# Mutating a minibinder against a DarT domain

A binder at this site has to cover exposed hydrophobic side chains while satisfying the polar groups among them, which give up water when buried. The target is a DarT domain-containing protein from Gammaproteobacteria, and the binder has 63 residues. All structures and binding outcomes here are computed, and none comes from an assay.

Target sequence: MTSIKDQKFIYHLTDIDNLPSILSRGLQPRSNLTSFADVADHEIIGSREKANLQNYVPFHFFARSPFDGAVQQSNPAKIFILIAIHRSLAEANNWSIIPKHPLSLAKVELLNYIDGIAAIDWDAMDKRDYSDNHSRNVCMAECLSPTVVSAHSFFSIYVKDQKSAIRVTKMLQAKSIDCHVNINPKMFV

Starting binder: MTQEEYLKYFLMEYWGMTEEEAQKEIDKELAKGLTYEEIFNKKKNFMKSKGGGADIAALEKLR

Predicted structure:
Amino acid sequence: MTSIKDQKFIYHLTDIDNLPSILSRGLQPRSNLTSFADVADHEIIGSREKANLQNYVPFHFFARSPFDGAVQQSNPAKIFILIAIHRSLAEANNWSIIPKHPLSLAKVELLNYIDGIAAIDWDAMDKRDYSDNHSRNVCMAECLSPTVVSAHSFFSIYVKDQKSAIRVTKMLQAKSIDCHVNINPKMFV
Amino acid sequence: MTQEEYLKYFLMEYWGMTEEEAQKEIDKELAKGLTYEEIFNKKKNFMKSKGGGADIAALEKLR
């Protein structure tokens, strides 16, 4: 089995019903800083170092991460898809990395892409042993885009079945987005 | 390495496909009337548009 370090993609789980909006507008960061200029000089410097994760678009290094698994289990009526980005895009744009679960530490540290890849404990991620707190926390590592991720950047969309593949293909065609559609039920709960 | 073997290697190593997925994709594109070279250029350009340009430069040295 290929180590997760050597795999080619990062993944974003979302409800298939979100896809029309995502194809039109891209994957959006959530920002709570639109009025921040009035407050900003002292708190922005401190808050920036804490890494306000709501300002980023998160991706995971493999499918069925602990977080994505929990989301699917909590929402059994939703149909999920995985949007895949080639890691070379993240590297070229110097996306940030959190090398393990941010809530497992008193302080969250965002690393640049190169340092983040080096900091991830890939052996612990490859174990995927969720009874081991270290392995579980490393499996929740994230790659973060500080900006909108255009649908034209999507490499593939993974779906659970043929019905969803047909739906996604039609949505892509309606928006003229060139993107591969793959059926892979093993990537879902 | 034949053109088909090279194209399959490209899809497996740079697109992350299994061998079966790569062969299915090649067969689909051949059925459209594309040559192996045309399929490679199409897939190369797709990957480049998605951020894979540095990887493609290294791959071109193998041809």

Each mutant is compared with the parent sequence, the best design so far. Residues belong to the binder unless marked as the target's.

## E25->D

Problem: E25, in helix 2, grazes target H180. What does a shorter acid do?

Solution: Computed binding is essentially unchanged, and the parent stays. D25 also just brushes H180, so little seems to be at stake.

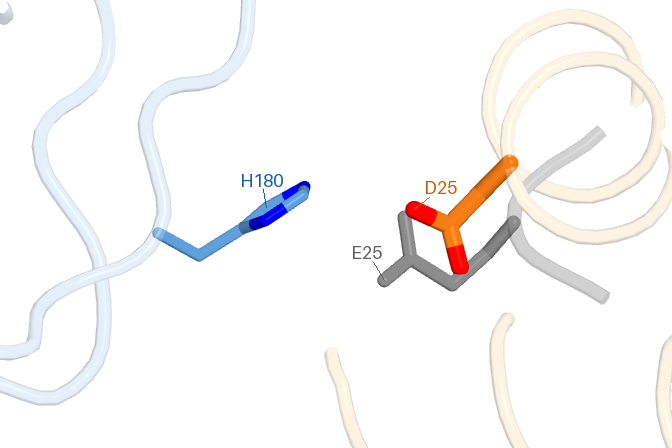
E25->D near target H180, with the old side chain gray, the new one orange and target residues blue. Here and below, any dashes link polar atoms that lie close in one sampled model; the discussion ignores those that don't recur across predictions.

## Y14->Q + M17->I + F46->M

Problem: Y14 (helix 1) makes a backbone hydrogen bond to target H86, loop residue M17 has no stable contact, and F46 (helix 3) rests against target F155, D178 and C179. How does this mutant fare?

Solution: It is predicted to diminish binding sharply and is dropped. No reliable pose emerges. Losing two aromatic rings may be responsible, but the effects cannot be separated.

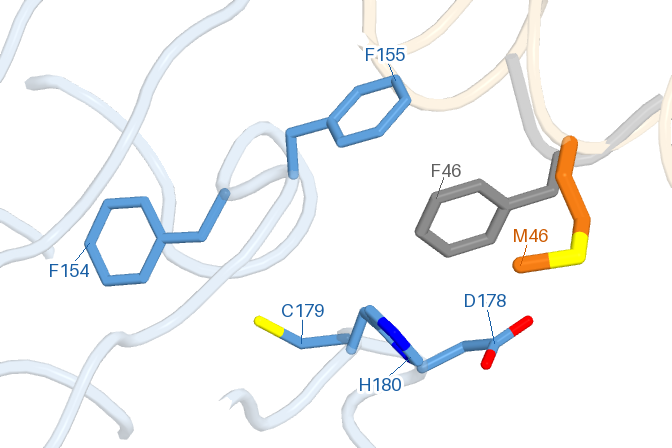
F46->M overlaid on the parent's pose, near target F155, D178 and C179.

## E25->H + F46->T + K50->L

Problem: E25 skims target H180, and F46 lies against target F155. K50 (helix 3) hydrogen-bonds to the backbone of target H152, F154 and D178. What follows from replacing all three?

Solution: Computed binding goes down steeply, with no dependable pose, so the parent stays. Leucine's side chain cannot donate hydrogen bonds and threonine covers less surface than phenylalanine, both plausible costs.

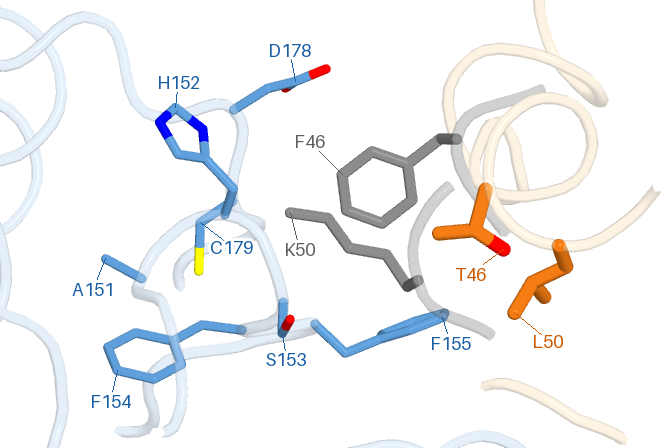
K50->L and F46->T overlaid on the parent's pose, near target H152, F154, F155 and D178.

## E13->R + M47->D + D55->L

Problem: E13 (helix 1) grazes target K8, M47 (helix 3) leans on target H86 and F155, and D55 (helix 4) brushes target H86 and S88. What does redistributing charge do?

Solution: It is expected to reduce affinity greatly and is set aside. The pose is uncertain. Aspartate may suit F155's nonpolar ring poorly, and arginine may repel K8.

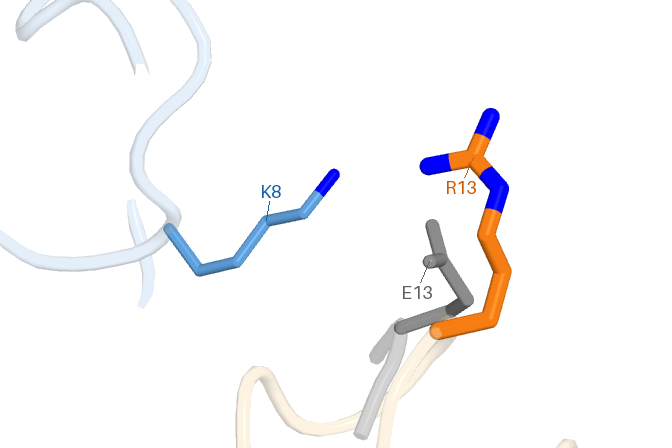
E13->R overlaid on the parent's pose, near target K8.

## E13->Q + M17->L + G52->A

Problem: E13 hardly reaches target K8, M17 lacks a regular partner, and loop residue G52 bonds through its backbone to target S88. Do these mutations matter?

Solution: Predicted affinity holds level, and the parent remains. A52 meets target H86, while the S88 bonds from positions 51 and 52 and M47's contact with H86 disappear. Those contacts appear replaceable.

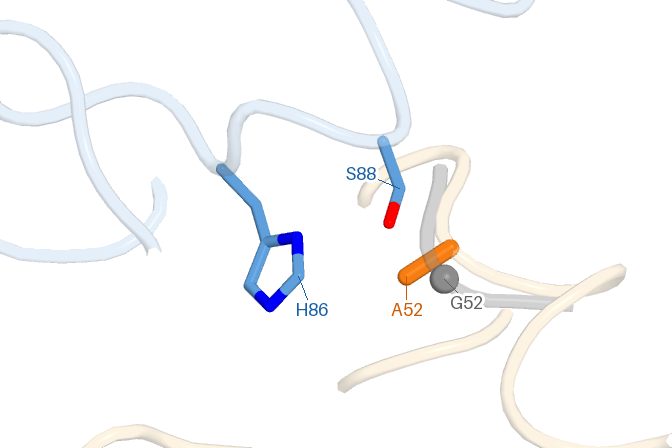
G52->A beside target H86 and S88.

## F46->R + K50->L + G51->F

Problem: F46 and K50 both touch target F155, and loop residue G51 makes a backbone hydrogen bond to target S88. What is the effect?

Solution: Computed binding falls heavily, no credible pose is found, and the mutant is discarded. Removing K50's amine, placing charge beside F155 or crowding the loop could each contribute.

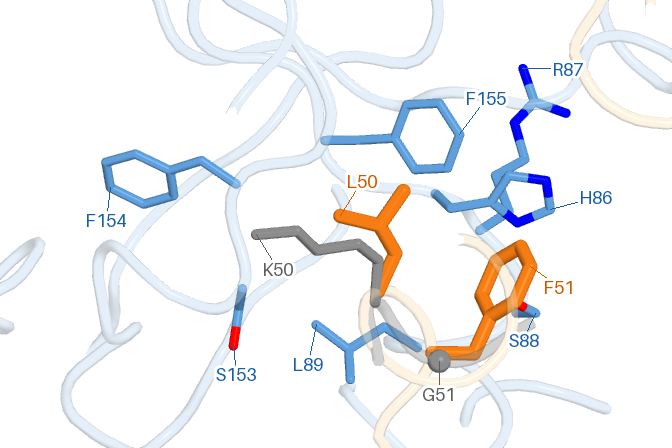
K50->L and G51->F overlaid on the parent's pose, near target H86, S88 and F155.

## Y14->F

Problem: Y14 hydrogen-bonds to target H86. What happens without its hydroxyl?

Solution: Predicted binding barely moves, so the parent is kept. F14 retains the bond, which involves backbone and evidently needs no hydroxyl.

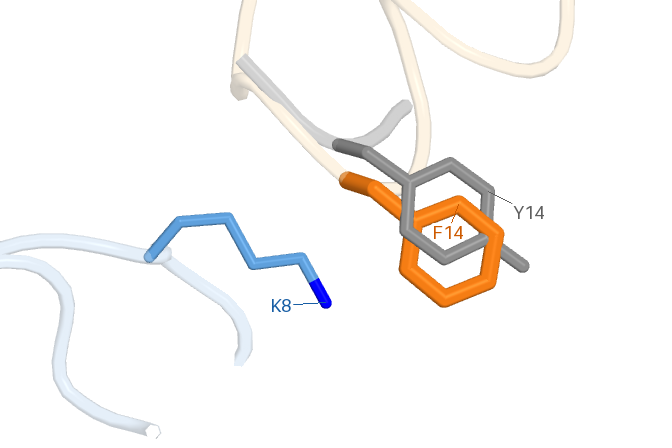
Y14->F near target K8.

## M17->E

Problem: M17 has no lasting target contact. What does an acid do in this loop?

Solution: It is expected to enhance affinity, and this mutant becomes the parent. E17 hydrogen-bonds to target H180, W15 and G16 gain backbone bonds to target N182 and Y158, and Y14 trades target H86 for K8. A polar partner for the histidine may help seat the loop against the target's strands.

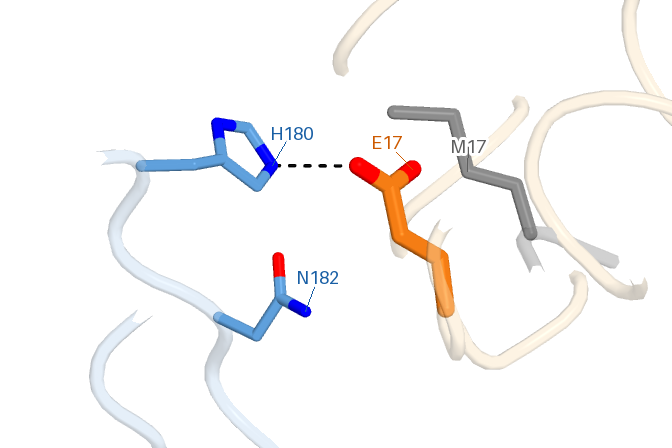
M17->E beside target H180 and N182.

## W15->Y

Problem: W15 (helix 1) covers target F155 and H180 and makes a backbone bond to target N182. How does a smaller aromatic compare?

Solution: Computed binding is similar, and W15 stays. Y15 still covers F155. The bonds from positions 15 to 17 vanish, but new backbone bonds from E13 and Y14 to target K8 and H86 may compensate.

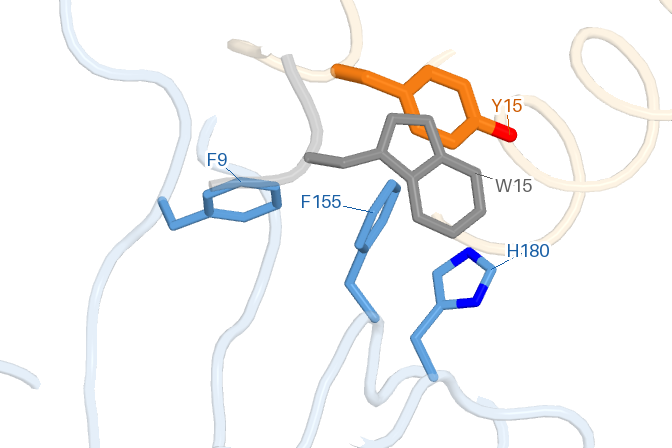
W15->Y near target F9, F155 and H180.

## E13->Q + E17->Y + F46->Q

Problem: E13 skims target T2 and K8, E17 bonds to target H180, and F46 contacts target F155, D178 and C179. Which way does binding move?

Solution: Computed binding goes down, and the parent stands. Q46 loses stable contact, and Y17 rests on H180 without a hydrogen bond. Either loss could explain the decline.

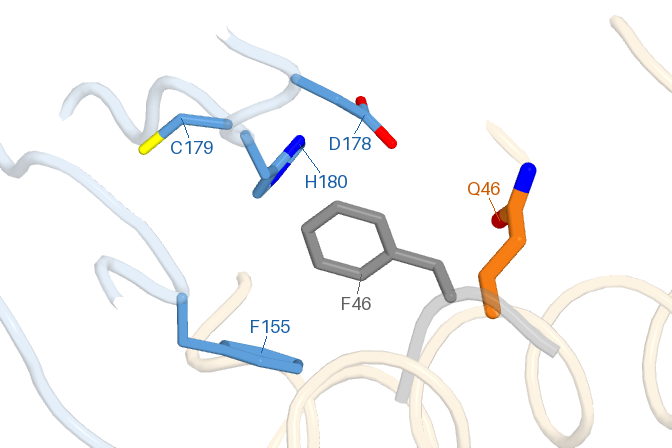
F46->Q near target F155, D178, C179 and H180.

## F10->L + E21->A + A54->K

Problem: E21 (helix 2) lies against target I183, while F10 (helix 1) and A54 (helix 4) have no persistent target contact. What do these mutations bring?

Solution: Together they are predicted to boost binding, and all three carry forward. None of the new residues consistently touches the target, so the contacts leave the gain unexplained.

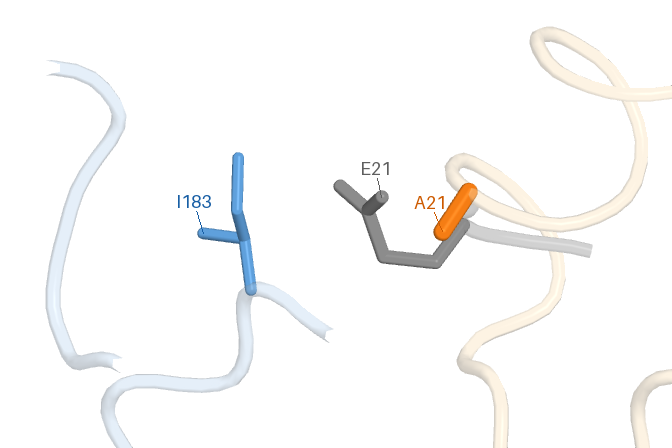
E21->A near target I183.

## E17->P + E25->I + F46->L

Problem: E17 bonds to target H180, E25 grazes it, and F46 sits against target F155. How do three nonpolar replacements fare?

Solution: A large drop in affinity is predicted, without a trustworthy pose, and the parent is retained. Proline removes the H180 bond and may distort the loop, while leucine lacks F46's flat face.

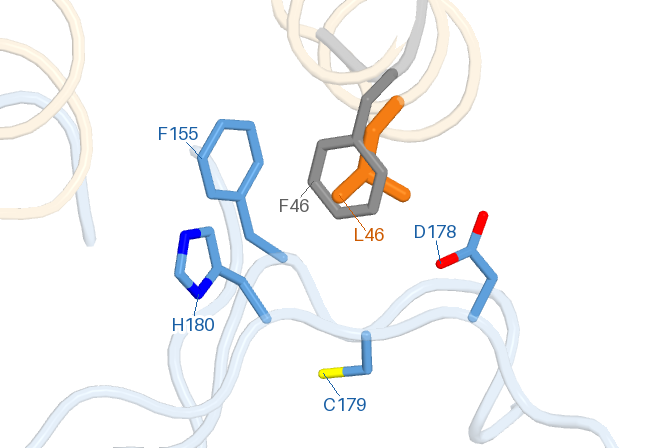
F46->L overlaid on the parent's pose, near target F155, D178, C179 and H180.

## W15->Y + G52->A + A58->E

Problem: W15 covers target F155 and H180, G52 brushes target H86 and S88, and A58 (helix 4) has no stable contact. What changes?

Solution: Computed binding stays about even, so none is adopted. Y15 preserves tryptophan's contacts, A52 meets H86, and E58 and K54 form salt bridges with target K8 and E91. Such pairs may add little when exposed to water, and G51's bond to S88 is lost.

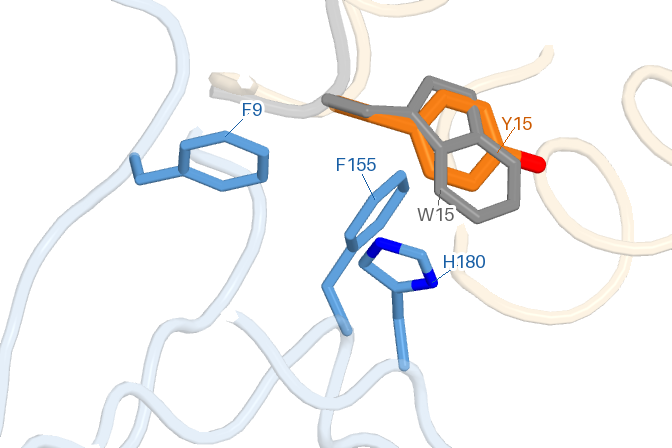
W15->Y near target F9, F155 and H180.

## E13->W + G16->V + E17->Q

Problem: E13 grazes target K8, loop residue G16 makes a backbone bond to target Y158, and E17 bonds to target H180. What is the result?

Solution: The trio is expected to enhance affinity and becomes the parent. W13 lies along K8 and hydrogen-bonds to target T2. V16 nestles against target F9 and Y158, with a backbone bond to target N184, while Q17 moves to target N182. Added hydrophobic burial probably outweighs the lost bonds, though no mutation earns individual credit.

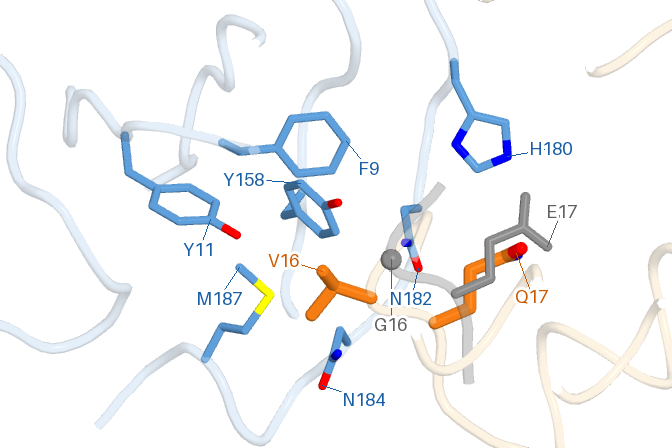
G16->V and E17->Q near target F9, Y158, H180, N182 and N184.

## D55->E

Problem: D55 now forms a salt bridge with target K8. What does one more methylene do?

Solution: It is predicted to diminish binding, so D55 stays. The bridge survives, but the bonds from W13 to target T2 and G52 to target S88 are lost. The longer acid may shift its neighbors' fit.

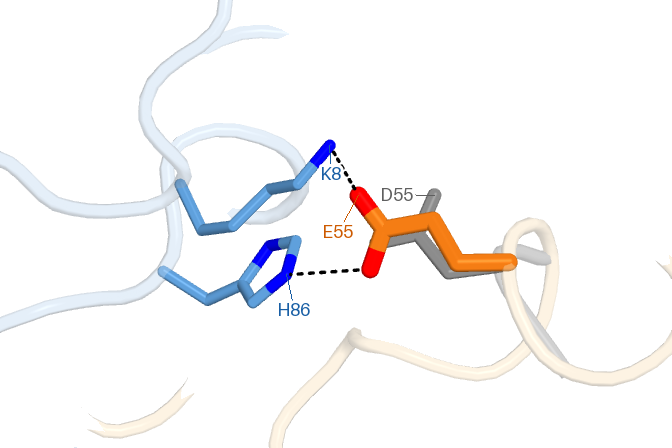
D55->E beside target K8 and H86.

## W13->E + Y14->K + K50->E

Problem: W13 contacts target T2 and K8, Y14 contacts target K8 and H86, and K50 bonds to the backbone of target H152, F154 and D178. How does this mutant compare?

Solution: Computed binding plunges, no convincing pose remains, and the parent is kept. Glutamate cannot donate hydrogen bonds to backbone carbonyls as lysine can, and two aromatic contacts go with it.

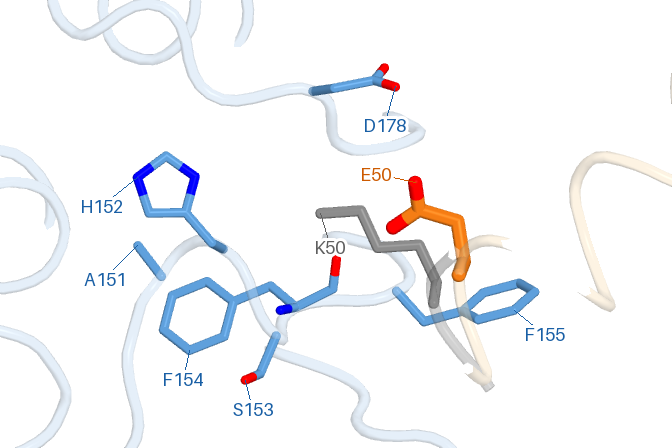
K50->E overlaid on the parent's pose, near target H152, F154 and D178.

## What this target wants

The best design carries F10->L + E13->W + G16->V + M17->Q + E21->A + A54->K. It is predicted to bind far better than the start, with a confidently modelled interface.

Final binder: MTQEEYLKYLLMWYWVQTEEAAQKEIDKELAKGLTYEEIFNKKKNFMKSKGGGKDIAALEKLR

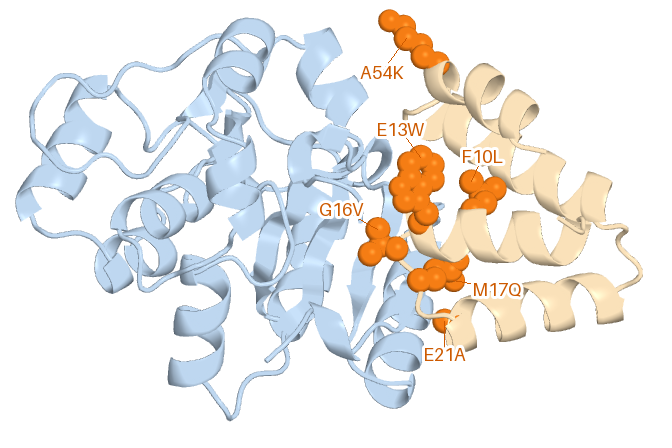
The final complex, with the target pale blue, the binder pale orange and mutated side chains as orange spheres.

The predictions favor hydrophobic cover for target F155 from F46, M47 and an aromatic at 15, either tryptophan or tyrosine. Beside them, K50 supplies a donor for the target's backbone. Every mutant replacing F46 or K50 has lower computed binding, although each carries other mutations too.

Around target K8 and H86, the models favor aromatics at 13 and 14 and aspartate at 55. Along the target's strands, they favor valine at 16, against F9 and Y158, and a polar glutamate or glutamine at 17.

They argue against lengthening D55 and, less directly, against charge at 46 or 47 or bulk at 51. Extra salt bridges alone do not guarantee a predicted gain.